The target was peptide deformylase.

Target sequence: MILPIYVYGQPVLRKVAEDITPEYPNLKELIANMFETMVHADGVGLAAPQIGLPIRVVTITLDPLSEDYPEFKDFNKAYINPHIIEVGGEEVSMEEGCLSLPGIHESVKRGNKIRVKYMDENFVEHDEVVEGYLARVMQHEFDHLDGKMFIDHLSPLRKQMIRGKLNTMLKGKARSSYKMKQVK

Starting minibinder sequence: MALPLIFFIFRVAGKFRVYRRLRRLRREARSSSSRRGRAELALEILAILSEALDSPEFQEEVKERNLDLEGARRHVERKREEVKKAERQ

Modelled complex:
């Protein structure tokens, strides 16, 4: 099932998401719906707050990049209760966009190496060092679980330049090719 | 997180004749037997994208899809500068 994506200005996007337990009902169905929603919206990552659930669940697909990056073929993973333990490596500026902020793309500086702890969809624990583009996507998505969005990293000048687009979203006028939960 | 903006711009190009040229250049850039340097191919691809982004018909399609036209222009320009800087090293 394709779910509506919550737009910038929705209160859930600023909440700190909660961990879940194996007793969380219908988690496998939720993950499947998040993957379908993400792929339909041309996303590489989706966080549960973006579909209205303040819980620590993220889906990532890198398969859409596999024509240029064969190592990403069939990469489709869910991350439960993820936490970044350490950010390191080289600081890299990279263009980001968010499905909850359609029509905005900005360069964001982030470290390119992280240590992350998470559970897979079967609640098996993982502790991994991740580098490169996956580390970029993880940092973007896990920010959502802390009520943060990529625009929070922008300079005051860049924030000013996008204010008109942000105000349009706050008025419930966001435009996209995918189903949205508009503000109001 | 959305797909990188450049991927959406390539999809827009798919409606236009420029796409066949872009596709050929991208294939050559991946080839280990390329006769041209990777920097030269990258600059040619970016120059074609820059020209397309100035075309009214291409701009209309970018806007219809609610893609960030100015963000695309900034991205292409930054990439062109990065490639040129790397060549001077």
């Amino acid at each position: 099932m394709i779910l509506p994506i919550y737009v910038y200005g929705q209160p859930v996007l600023r909440k700190v998401a909660e961990d879940i337990t194996p007793e969380y009902p219908n988690l496998k169905e939720l993950i499947a719906n998040m993957f379908e929603t993400m792929v339909h919206a041309d996303g590489v990552g989706l966080a549960a707050p973006q579909i209205g659930l303040p819980i620590r669940v993220v889906t990532i697909t890198l398969d859409p990049l596999s024509e240029d990056y064969p190592e990403f073929k069939d990469f489709n993973k869910a991350y439960i209760n993820p936490h970044i333990i350490e950010v390191g490596g080289e600081e890299v500026s990279m263009e980001e966009g968010c499905l909850s902020l359609p029509g905005i793309h900005e360069s964001v500086k982030r470290g390119n190496k992280i240590r992350v702890k998470y559970m897979d969809e079967n609640f098996v624990e993982h502790d991994e060092v991740v580098e490169g583009y996956l580390a970029r996507v993880m940092q973007h998505e896990f920010d959502h679980l802390d009520g943060k969005m990529f625009i929070d990293h922008l300079s005051p000048l860049r924030k000013q330049m996008i204010r008109g687009k942000l105000n349009t979203m706050l008025k419930g006028k966001a435009r996209s090719s995918y189903k949205m939960k508009q503000v109001k | 997180m959305a797909l990188p903006l450049i991927f959406f711009i390539f999809r827009v190009a798919g409606k236009f004749r420029v796409y066949r040229r872009l596709r050929r250049l991208r294939r050559e850039a991946r080839s280990s037997s390329s006769r041209r340097g990777r920097a030269e191919l990258a600059l040619e691809i970016l120059a074609i994208l820059s020209e397309a982004l100035d075309s009214p018909e291409f701009q209309e399609e970018v806007k219809e899809r609610n893609l960030d036209l100015e963000g695309a222009r900034r991205h292409v320009e930054r990439k062109r500068e990065e490639v040129k800087k790397a060549e001077r090293q």

All structures and changes in binding described here came from prediction, and none was measured.

The first mutant, L5I with N66V, scored below the parent, meaning the best design so far. Ile5 kept the backbone hydrogen bond that Leu5 made to target Glu95. In a binder loop, Val66 still lay against target Arg175 but lacked the amide with which Asn66 had bonded to its backbone. Binder Leu3 also lost several contacts, so the cost may have been spread across the interface.

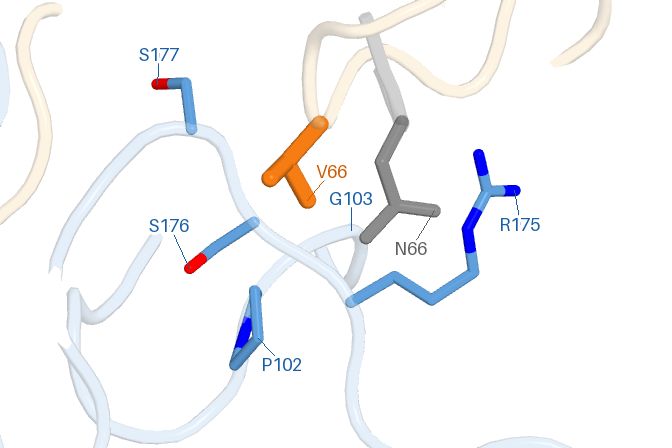
N66V near target Arg175 and Ser176, with the old side chain in gray, the new one in orange and target residues in blue. Here and below, any dashes link polar atoms that lie close in one sampled model; only those that persist from model to model count as bonds in the text.

Combining R11K, K63D and N66H gave a mutant that scored far below the parent. No reliable complex was predicted, leaving only the old contacts to reason from. Binder Arg11 had formed a salt bridge with target Asp42, while Lys63 only grazed target Arg175. Lysine keeps arginine's charge but not its reach, and histidine might not have reproduced the Asn66 hydrogen bond.

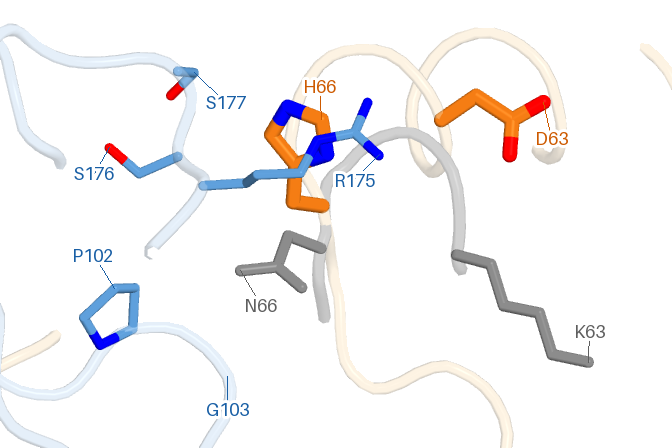
N66H and K63D near target Arg175, Ser176 and Ser177.

D68F with R74E scored below the parent, and the binder shifted on the target. The binder's loop residue Asp68 had paired with target Lys165 and bonded to the His105 backbone, whereas Phe68 merely rested against target Gly103. Binder Arg74, in the fifth helix, had engaged that same backbone and target Glu106. Glu74 made no lasting contact, plausibly because it brought an acid toward another acid.

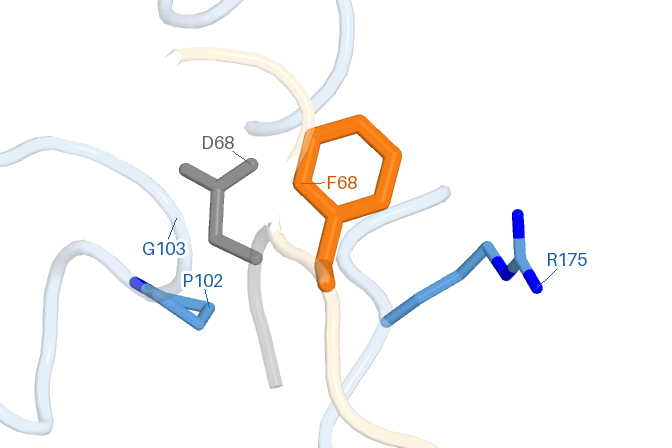
D68F near target Pro102, Gly103 and Arg175, with the old binder laid onto the new pose.

The triple mutant L3R, E64D and R74E also scored below the parent. In the binder's N-terminal strand, Arg3 gained a salt bridge to target Asp42 but gave up leucine's hydrophobic contacts with Val44 and Leu65. Binder Arg11 lost its own bridge to Asp42, so one pairing apparently replaced another. Position 64 stayed peripheral, and Glu74 again found no partner.

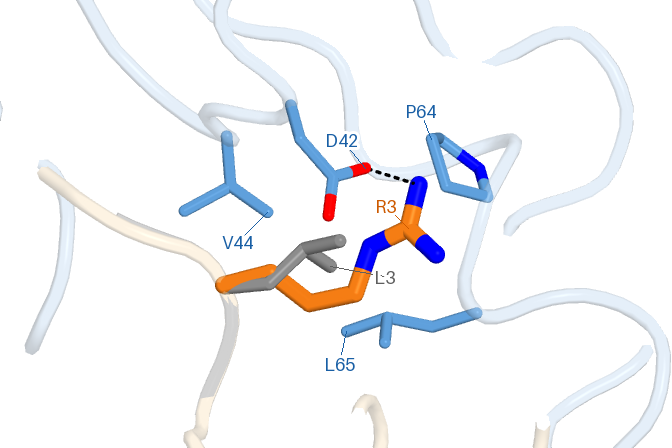
L3R among target Asp42, Val44, Pro64 and Leu65.

With L3I, Y19L and N66F, the design scored far below the parent and could not be placed reliably. Binder Tyr19 had no regular contact to lose. Branching close to the backbone may have suited position 3 poorly, and Phe66 could not have supplied asparagine's hydrogen bond, but the effects could not be separated.

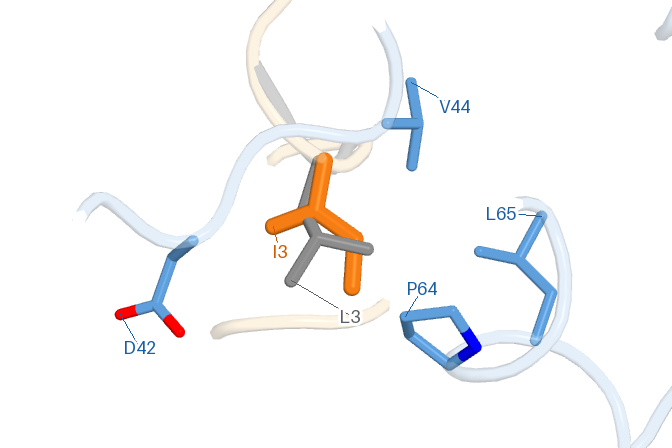
L3I beside target Asp42, Val44, Pro64 and Leu65.

N66D and D68E together scored below the parent. Despite its negative charge, binder Asp66 did not pair with target Arg175 and only brushed Pro102 and Gly103. Binder Glu68 kept the salt bridge to target Lys165 but lost the contacts with Gly103 and His105. Charge alone seemed insufficient in this loop.

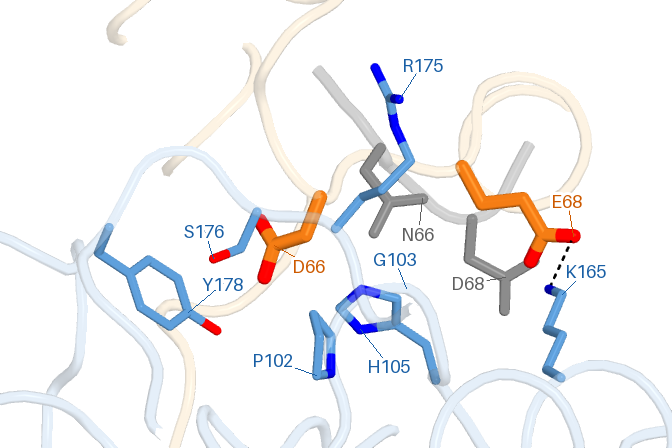
D68E and N66D near target Gly103, His105, Lys165 and Arg175.

A mutant carrying M1H, A2I and L5H scored far below the parent, with no dependable pose. Binder Met1 had nestled against target Val44, Glu96, Val137 and His140, its backbone bonded to Val44, Gly45 and Glu141, while Ala2 paired with target Gly97. The enzyme naturally removes the formyl group from the N-terminal methionine of new proteins. A rigid, polar histidine probably fitted this pocket poorly, although the bulkier Ile2 or the loss of Leu5 against target His105 could also have mattered.

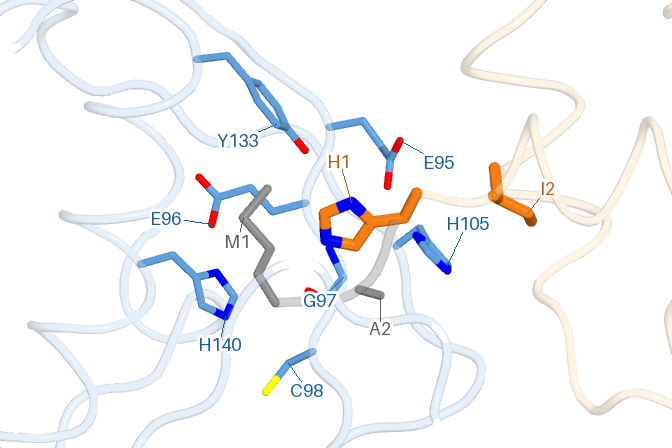
M1H and A2I near target Glu96, Gly97 and His140, with the mutant laid onto the earlier design's pose.

R26L, D68Q and R74M scored far below the parent and likewise left the placement uncertain. Each removed a charge used in a salt bridge: binder Arg26 with target Asp68, binder Asp68 with target Lys165, and binder Arg74 with target Glu106. Their combined loss was a likely explanation.

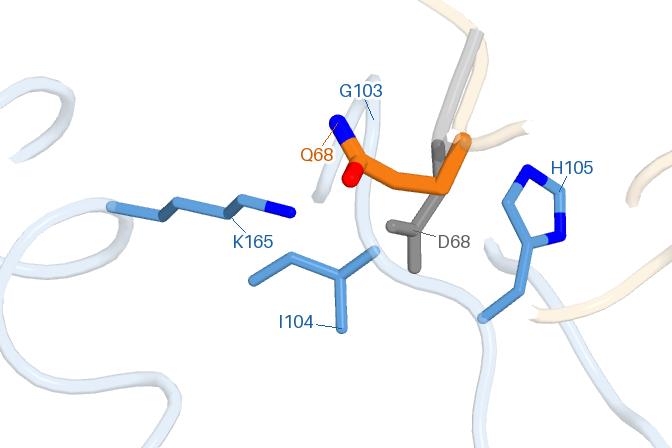
D68Q near target Gly103, His105 and Lys165.

The combination R30N, D68G and R78Q scored far below the parent, again without a trustworthy complex. Binder Arg30 had paired with target Asp68, and Arg78 had bonded to target Ser107. Glycine at binder position 68 removed the carboxylate that met target Lys165 and may also have loosened the loop.

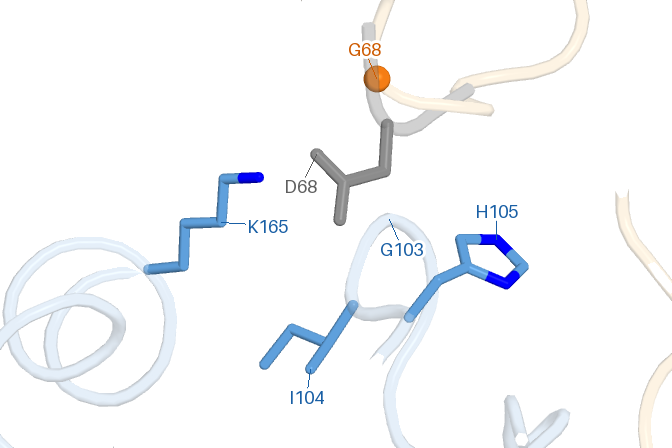
D68G near target Gly103, His105 and Lys165.

F10Y, R30V and E77A scored above the parent, and this mutant became the new parent. Only position 30, in the binder's second helix, made regular target contact. Val30 traded arginine's salt bridge for a fit against target Asp68 and Pro70, whose ring suits a small nonpolar neighbor. Binder Pro4 also gained contact with target Tyr133, and Phe7 with target Asp68. Better packing may have been responsible, though no mutation was tested alone.

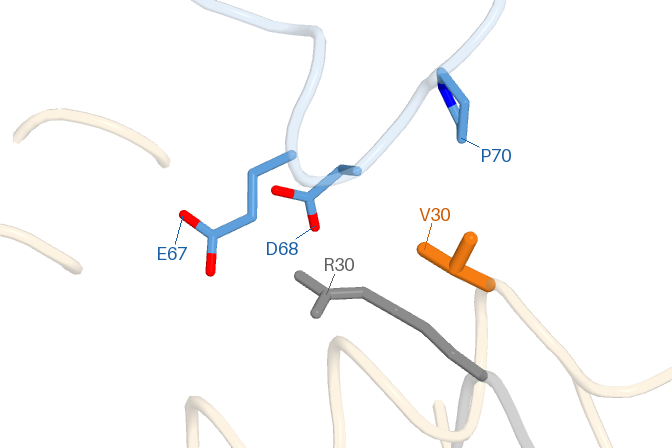
R30V beside target Glu67, Asp68 and Pro70.

The mutant with L3P, N66I and R78A scored far below its parent. Proline has no backbone NH, and Pro3 lost the main-chain hydrogen bond to target Asp42. Ile66 touched target Arg175 without bonding to it, and Ala78 no longer reached Ser107. Binder Arg74 also let go of target His105 and Glu106, suggesting a disturbance well beyond the strand.

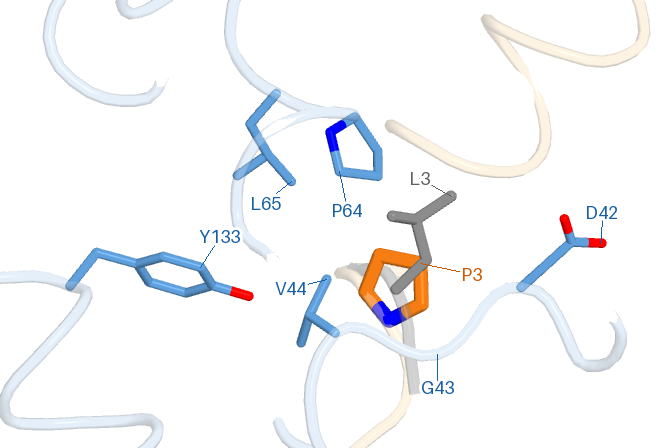
L3P near target Asp42, Gly43, Val44 and Tyr133.

Pairing L5R with D68G produced a design that scored far below the parent. Arg5, in the binder's first helix, formed a salt bridge with target Glu95 and stayed against His105. Gly68, however, lost its hold on target His105 and Lys165, and binder Arg74 again lost its partners. The new bridge apparently could not make up for these losses.

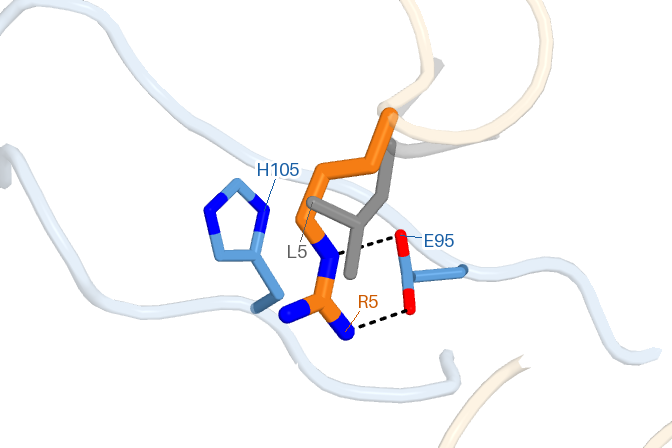
L5R beside target Glu95 and His105.

L3S with R23K scored far below the parent. Ser3 kept the main-chain bond to target Asp42 and added further hydrogen bonds to it, while position 23 only skimmed target Glu67 before and after. The contacts did not explain the drop. Serine may have been too small and polar for a spot near target Val44 and Leu65.

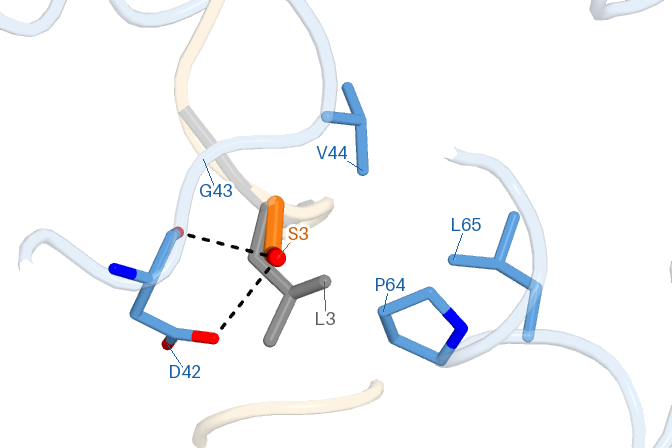
L3S among target Asp42, Val44, Pro64 and Leu65.

The double mutant I9L and R78M scored above the parent and replaced it. Neither side chain at binder position 9 engaged the target, and Met78 only brushed target Ser107, giving up arginine's hydrogen bond. That bond was therefore dispensable here. Binder Phe7 gained contact with target Tyr69, and leucine generally favors a helix more than isoleucine, but the source of the gain remained unclear.

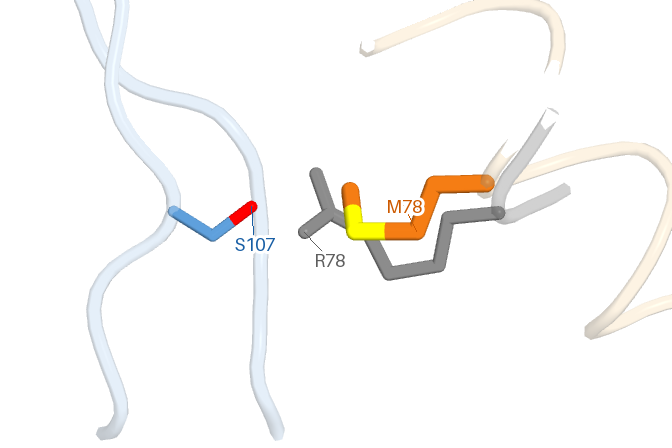
R78M beside target Ser107.

A2E with D68E scored below the parent. Glu2 kept the backbone pairing with target Gly97 and added contacts with Cys98 and His105, while binder Glu68 preserved the bridge to target Lys165. Binder Leu5, however, lost its contacts with target Glu95 and His105. The larger residue at position 2 may have competed with it for space.

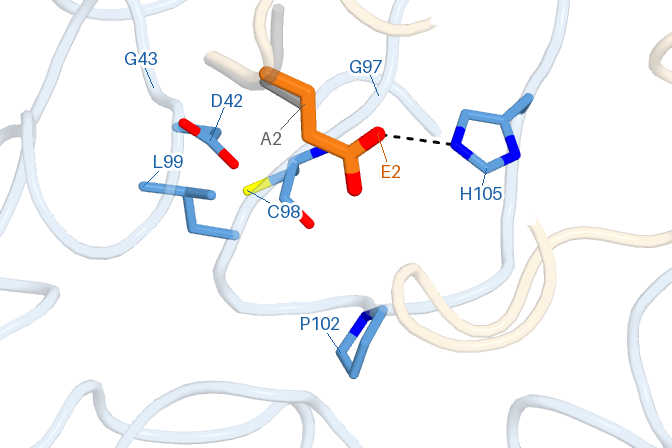
A2E near target Gly97, Cys98 and His105.

R11N and R74Q together scored far below the parent. Asn11 hardly reached target Asp42, and Gln74 lost both the bond to the target's His105 backbone and the bridge to Glu106. Shorter, neutral amides seemed poor substitutes for these arginines, even though Arg74 had sat near the like-charged target Arg158.

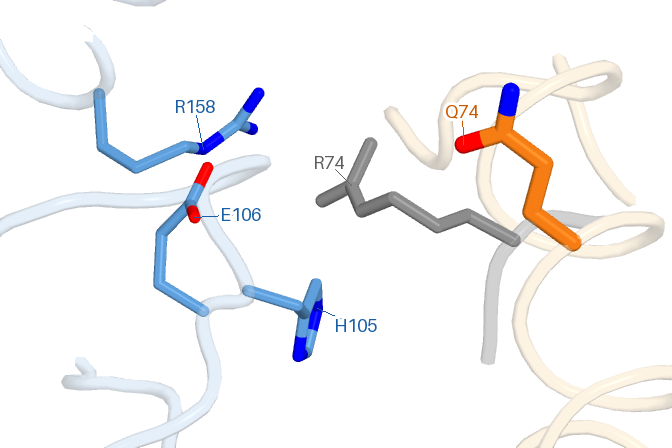
R74Q near target His105, Glu106 and Arg158.

F8H with A29R scored above the parent, and both mutations were kept. His8 lay against target Asp42 as phenylalanine had, offering a more polar ring to the acid. In the second helix, where Ala29 had made no lasting contact, Arg29 formed a salt bridge with target Asp68, the former partner of Arg30. Either mutation could have helped.

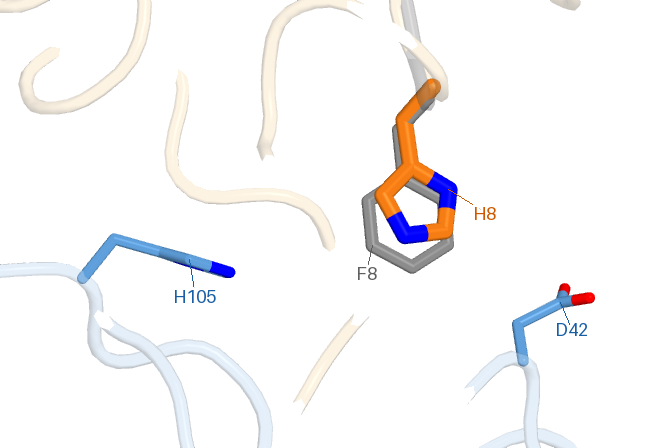
F8H near target Asp42 and His105.

This mutant was the best of the run, carrying F8H, I9L, F10Y, A29R, R30V, E77A and R78M. It scored far above the starting design, and its interface was predicted with confidence.

Final sequence: MALPLIFHLYRVAGKFRVYRRLRRLRRERVSSSSRRGRAELALEILAILSEALDSPEFQEEVKERNLDLEGARRHVAMKREEVKKAERQ

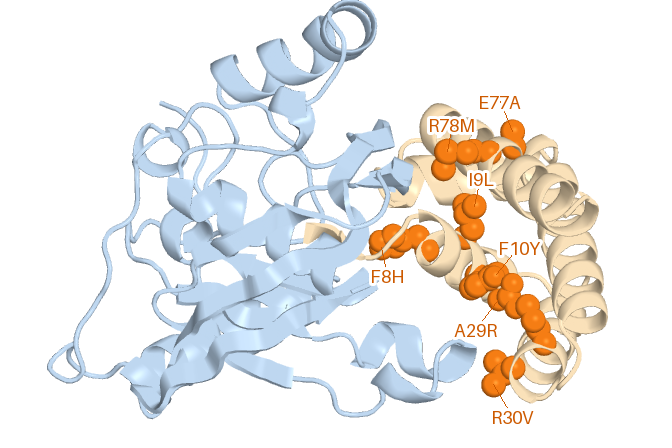
The final complex, with the target in pale blue, the binder in pale orange and side chains that differ from the start as orange spheres.

The predictions favored a binder whose N-terminal strand placed Met1 against target Val44, Val137 and His140, with a small Ala2 pairing with Gly97 and Leu3 bonding to the Asp42 backbone. Nonpolar side chains followed: binder Pro4 on target Tyr133, Leu5 on His105, and Phe7 on Leu65 and Tyr69. The target's acids were best met with arginines, namely binder Arg11 at Asp42, Arg26 and Arg29 at the Glu67–Asp68 patch, and Arg74 at Glu106. Binder His8 sat comfortably at target Asp42, as did Val30 at Pro70. The binder's loop did best with short polar residues, Asn66 for the backbone of target Arg175 and Asp68 for His105 and Lys165.

The predictions argued against proline or other replacements for binder Leu3, larger residues at position 2, and any exchange of Arg11, Asn66, Asp68 or Arg74. Every mutant altered at those positions scored below its parent, though each carried other mutations too. New salt bridges or hydrogen bonds were generally not favored when established contacts were lost along with them, and the gains came from changes around an intact core.